# Binding an exposed strand of a DUF190 protein

An exposed β-strand poses a mixed chemical problem: its backbone needs hydrogen-bond partners, while the greasy and charged side chains around it each call for different company. Here the strand belongs to a DUF190 domain-containing protein from Desulfomicrobiaceae, and its partner is an 81-residue minibinder.

Target: MRGQRIRIYFSETDRHQGKRLADVIMRRAMEHGLKGATLFRGLMGFGSRGVRNASILRLSESLPVVLEVVDAIEPSEAFLKDIIHLAPHVLITREEVDILDLRALVPQT

Starting binder: MSDFPLEIDPNAPLTIIYIGPFTITIRKERHGGRVDITVTVEDKRTGESRTRVFEDVPESEVQAVLDAALAAAFEWIEERQ

Computed backbone of the complex, before any changes:
């Protein structure tokens, strides 16, 4: 099944209207009906290479975190648009992925 | 100053990066052991954009090309913030 991986990069101390941004984003993922979301903390330097200009990402202010979702295009696209509006200065990546779900061989949904 | 590694999948045919009013779009088209790479950075406030095309890139060089193109895209963005 075609889907996408969305990764949202921000600082652990980021807030939205007084609440921790990670908690806000996680709640929005649940409200959009996403199958799940994963928060990565303390592992960002492990085995990865990428762009090293963190100053425009504002990640140098505290411990960096990444919130990742992998889901079908439509629900994850709606979630993505919500996050872009809610937190316009975070870095977000999205990449098309092929989701293999063995339950899809015997559809129940 | 701390570095935060931004991971781009070198095998993904399309990667889109959103940074405030800016978008970086990376398209990859593979043909045999070679890759055509197009990187576009756009400022949605003005409609200004810059496109770089890297044709016929060997698979072993794809990550280096992506790293350089992204660094240039982030410099372009910083000039407009």
């Amino acid at each position: 099944m075609r889907g996408q991986r969305i990764r949202i990069y921000f600082s652990e101390t980021d807030r939205h209207q007084g609440k921790r941004l990670a908690d806000v984003i996680m709640r929005r993922a649940m409200e959009h009906g996403l199958k799940g979301a994963t928060l990565f903390r303390g592992l960002m330097g492990f085995g990865s290479r990428g762009v090293r200009n963190a100053s425009i990402l504002r990640l140098s202010e505290s411990l960096p975190v990444v919130l990742e979702v992998v889901d079908a295009i439509e629900p994850s696209e709606a979630f993505l648009k919500d996050i872009i509006h809610l937190a316009p200065h975070v870095l977000i990546t999205r990449e098309e992925v092929d989701i293999l779900d063995l339950r899809a061989l015997v559809p129940q949904t | 100053m701390s570095d935060f590694p931004l991971e781009i999948d070198p095998n993904a045919p399309l990667t889109i990066i959103y940074i405030g009013p800016f978008t970086i779009t990376i398209r990859k088209e593979r043909h045999g052991g070679r890759v055509d790479i197009t990187v576009t950075v756009e400022d949605k406030r003005t409609g200004e954009s810059r496109t770089r095309v890297f044709e016929d890139v060997p698979e072993s060089e794809v990550q280096a090309v992506l790293d350089a193109a992204l660094a240039a895209a982030f410099e372009w963005i910083e000039e407009r913030q």

Every structure and every verdict on binding comes from prediction, not measurement. Each mutant is made from, and compared with, the incumbent, the best design so far. Edits are always in the binder, and target residues are marked as such.

## The pairing strand

Problem: I16 pairs backbones with target R94, I17 rests on target L91 and T93, and Q81 grazes target I56. What does I16→W + I17→T + Q81→P do?

Solution: Predicted affinity is far lower, and the binder cannot be placed reliably. A bulky indole or the polar threonine may upset the strand's fit, but neither edit is isolated.

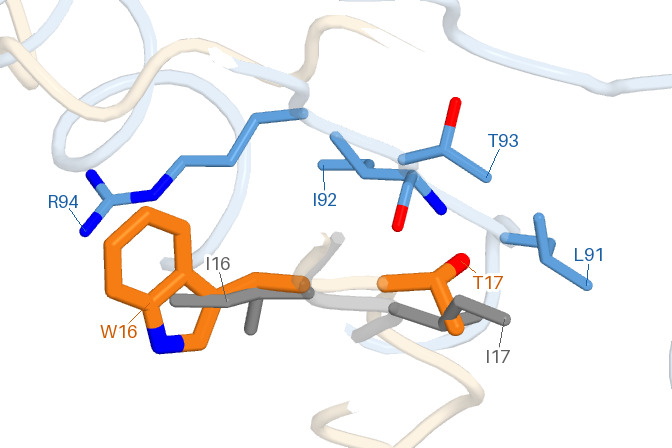
I16→W + I17→T on the incumbent's pose by target L91, I92, T93 and R94, with old side chains gray, new ones orange and target residues blue. Each close-up shows one of several predicted models, with close polar atoms joined by dashes; the text follows the consensus of the predictions, so the two can differ.

Problem: I19 lies against target L91. How does I19→N fare?

Solution: The modelled interface deteriorates sharply. The binder adopts a different pose, with N19 against target L102. In this background, the nonpolar contact may help hold the strand in place.

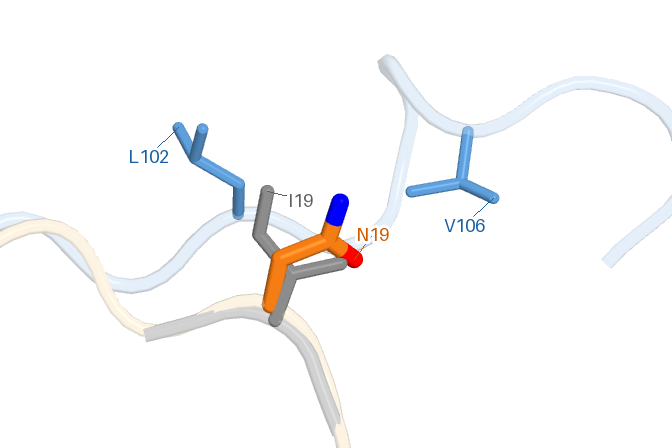
I19→N near target L102 and V106, with the old binder laid onto the new pose.

Problem: Y18 nestles among target L80, I84, I92 and R94, hydrogen-bonding to the last two, while helix residue A71 has no steady partner. What follows from Y18→L + A71→R?

Solution: This mutant is much less likely to bind, by the model, and no dependable pose emerges. Leucine may fill the ring's space poorly, though the arginine could also contribute.

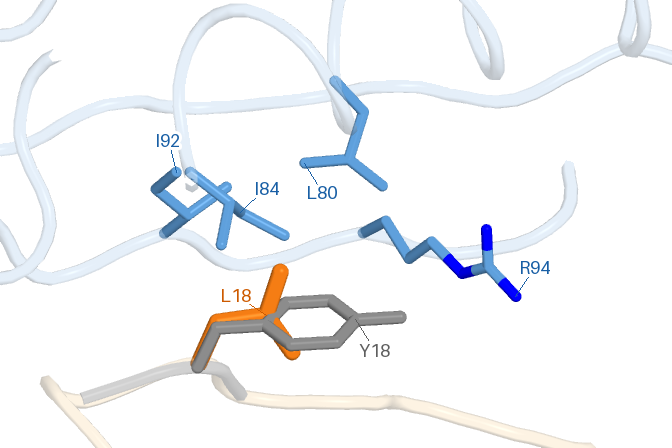
Y18→L on the incumbent's pose, among target L80, I84, I92 and R94.

Problem: P5 touches target M44, E78 touches target I56, and Y18 occupies that same patch. What about P5→F + Y18→L + E78→A?

Solution: The trio is predicted to destabilize the complex severely, leaving its geometry uncertain. Suspicion falls on the recurring leucine, although it again has company.

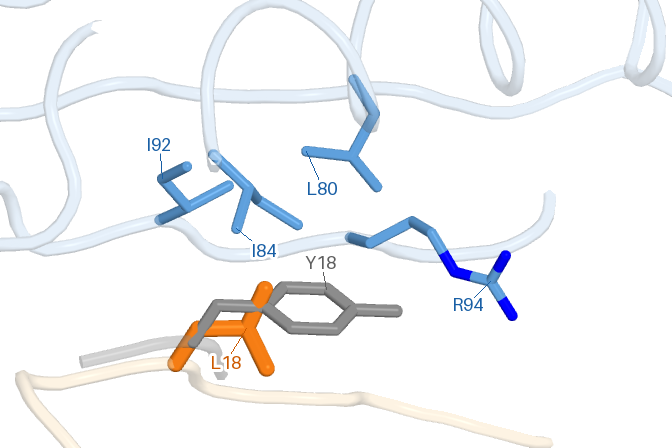
Y18→L with target L80, I84, I92 and R94.

## The N-terminal loop

Problem: F4 and L6 both lean on target Y9, and L6 also reaches target L91. What happens with F4→Y + L6→F?

Solution: Predicted affinity is lower. The binder sits differently, with Y4 lacking a steady contact and F6 meeting target L100 and L102. The larger side chains may fit the original arrangement less well.

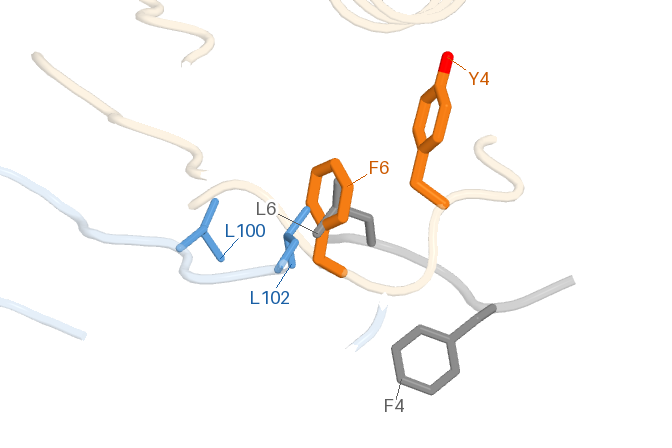
F4→Y + L6→F with target L100 and L102, the old binder laid onto the new pose.

Problem: L6 contacts target Y9 and L91. What is the effect of L6→R alone?

Solution: It is predicted to weaken binding greatly. No trustworthy pose remains, plausibly because a charged group is costly to bury between an aromatic ring and a leucine.

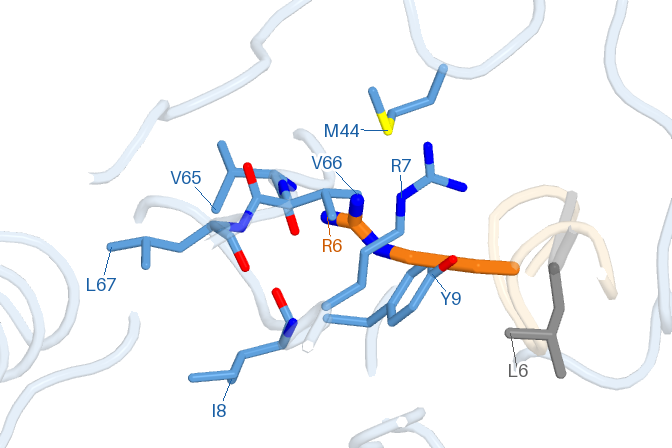
L6→R on the incumbent's pose, near target R7, Y9, M44 and V66.

Problem: P5 meets target M44, I8 brushes target E95, and E78 meets target I56. Where does P5→D + I8→H + E78→Q lead?

Solution: By the model, binding becomes far less likely, with no clear placement. Losing a rigid proline and a hydrophobic isoleucine may loosen the loop, but blame cannot be divided.

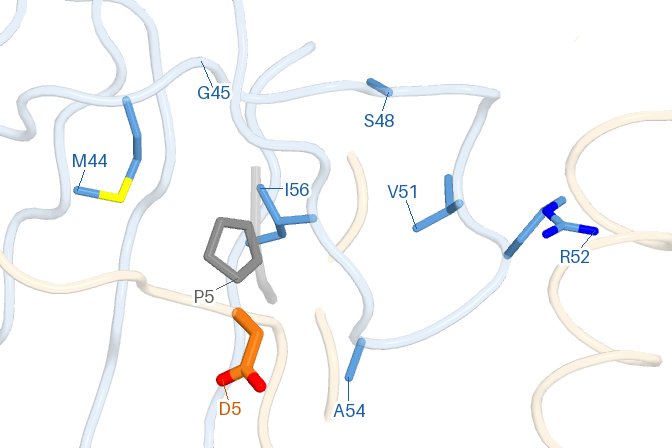
P5→D near target M44, G45, V51 and I56.

## The strand's side chains and their neighbours

Problem: S2 has no lasting contact, I16 lies along target R94, and I19 touches target L91. What does S2→P + I16→D + I19→N do?

Solution: The modelled interface improves, and this mutant becomes the incumbent. In a shifted pose, P2 covers target L91, D16 adds a salt bridge to its backbone pairing with target R94, and N19 hydrogen-bonds to the backbone of target V90. Since I19→N alone fares badly, its companions probably compensate by securing the strand or replacing the lost nonpolar contact.

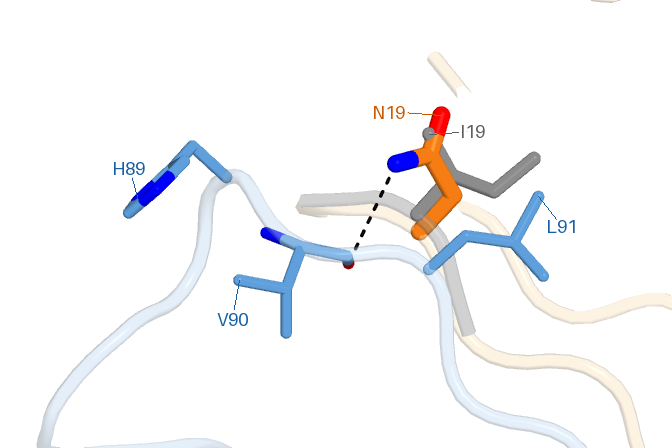
I19→N beside target H89, V90 and L91.

Problem: E7 forms a salt bridge with target R7, A12 touches target E95, and N19 bonds to target V90. How does E7→G + A12→I + N19→E compare?

Solution: These edits are predicted to weaken binding. I12 still touches target E95 and L6 regains target L91, but G7 and E19 make only glancing contacts. Losing the salt bridge and hydrogen bond probably outweighs the added packing.

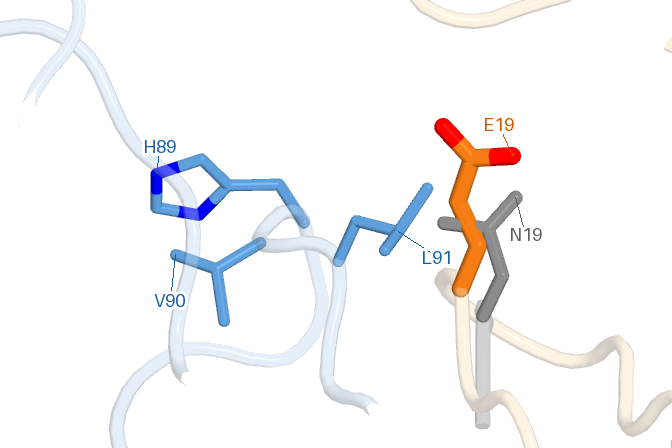
N19→E beside target H89, V90 and L91.

Problem: L6 now rests on target Y9, while Y18 fills its patch and hydrogen-bonds to target R94. What comes of L6→I + Y18→F?

Solution: Predicted affinity is higher, so both edits carry forward. I6 settles on target L91, and D16 packs against target R94. F18 keeps the ring contacts and backbone pairing, suggesting that the hydroxyl is dispensable, though either edit could supply the gain.

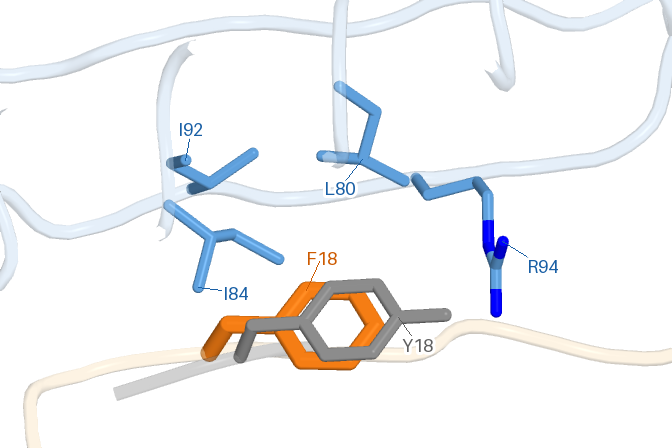
Y18→F among target L80, I84, I92 and R94.

Problem: P2 skims target L91, P5 skims target Y9 and G47, and F18 sits among target L80, I84, I92 and R94. What about P2→S + P5→F + F18→D?

Solution: The modelled interface deteriorates drastically, and no reliable pose is found. A carboxylate in a largely hydrophobic patch is the likeliest cause, although the loop edits may share responsibility.

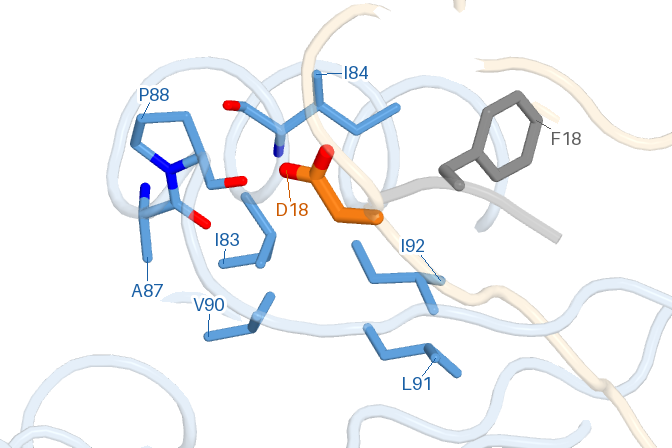
F18→D on the incumbent's pose, near target I84, P88, V90 and I92.

Problem: D3 has no regular partner, F18 fills the hydrophobic patch, and helix residue F74 covers target L91. What does D3→Q + F18→Y + F74→V change?

Solution: The combination is predicted to destabilize the complex. The pose shifts, Q3 stays unengaged, Y18 recovers its hydrogen bond to target R94, and V74 meets target I56 and L57. Losing the ring over target L91 may be the cost, or restoring the hydroxyl may be.

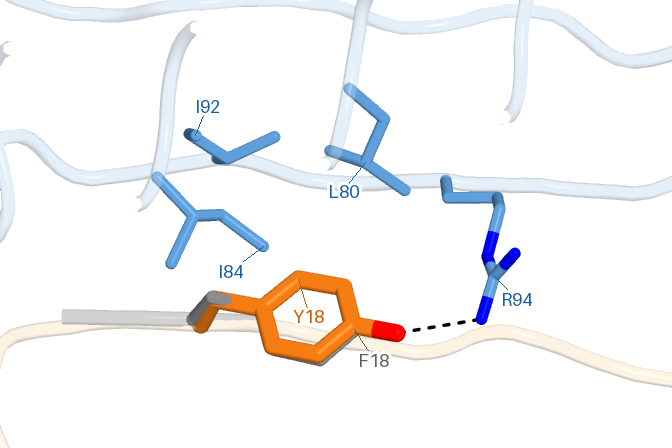
F18→Y among target L80, I84, I92 and R94.

## The loop and its path into the strand

Problem: F4 lies against target Y9, F10 and P64. How does F4→W fare?

Solution: Predicted affinity is essentially unchanged, and the incumbent keeps F4. In a shifted pose, W4 retains target Y9 and P64 but not F10, while I6 gains target Y9. The site seems to accommodate either ring.

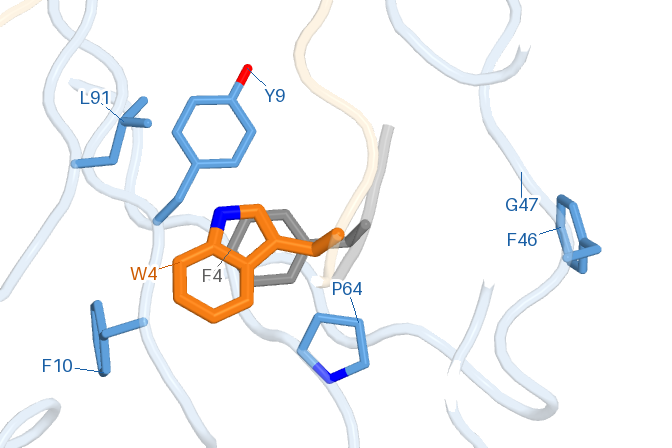
F4→W near target Y9, F10, F46 and P64.

Problem: L14, early in the strand, only grazes target R94, E95 and E96. What follows from L14→I?

Solution: The edit is predicted to strengthen binding and joins the incumbent. I14 makes the same faint contacts, which do not explain the gain, though I6 now reaches target Y9. Perhaps the β-branched side chain steadies the strand.

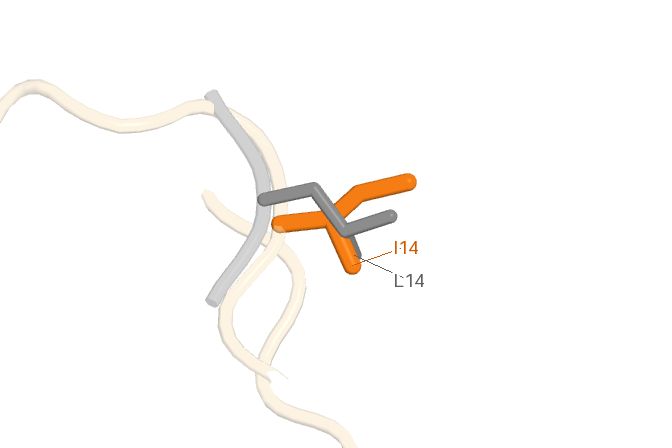
L14→I, with no target residue close enough to draw.

Problem: I17 rests on target L91 and T93, and F74 also contacts target L91. What happens with I17→H + F74→L?

Solution: The model makes this mutant far less likely to bind and cannot place it with confidence. Polar histidine and the smaller leucine may together spoil the hydrophobic cover over target L91.

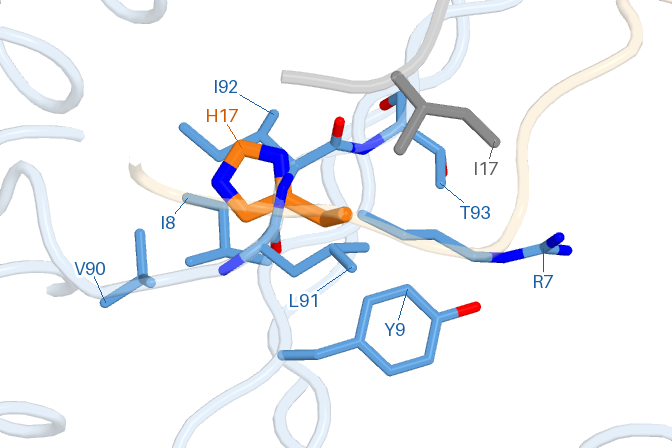
I17→H on the incumbent's pose, near target R7, Y9, L91 and T93.

Problem: D9 forms a salt bridge with target R5 and a backbone hydrogen bond to target E95, whose like charge lies close. What does D9→P do?

Solution: Predicted affinity is much lower. P9 merely rests on target E95. Elsewhere, I6 loses its contact with target Y9, and E7 and T15 lose hydrogen bonds to target Y9 and E95, respectively. Proline has neither a charge nor a backbone NH, and its rigidity probably displaces the surrounding loop.

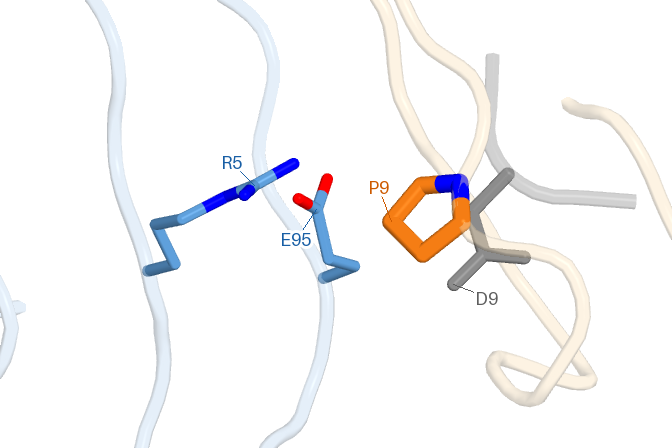
D9→P beside target R5 and E95.

## The whole interface

The best design carries S2→P + L6→I + L14→I + I16→D + Y18→F + I19→N. Its interface is modelled with confidence, and its predicted affinity is far higher than the starting binder's.

Final binder: MPDFPIEIDPNAPITDIFNGPFTITIRKERHGGRVDITVTVEDKRTGESRTRVFEDVPESEVQAVLDAALAAAFEWIEERQ

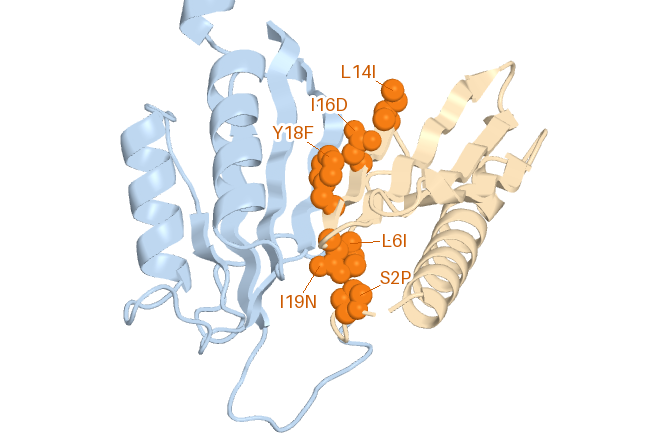
The final complex, with the target pale blue, the binder pale orange and side chains that differ from the start as orange spheres.

The predictions favor a binder whose backbone at positions 16, 18 and 20 pairs with target R94, I92 and P88. They favor an aromatic ring at 18 against target L80, I84 and I92, and nonpolar side chains at 2, 6, 17 and 74 around target L91. Phenylalanine or tryptophan suits position 4 beside target Y9, and isoleucine is preferred to leucine at 14.

Polar contacts frame this core: binder E7, D9 and D16 meet target R7, R5 and R94, and T15 bonds to target E95. N19 reaches the backbone of target H89 and V90, but is favored only alongside P2 and D16 among the mutants tried.

The predictions argue most directly against arginine at 6 and proline at 9. Less certainly, because those edits come in combinations, they discourage polar residues at 17 and removing the ring at 18 or 74.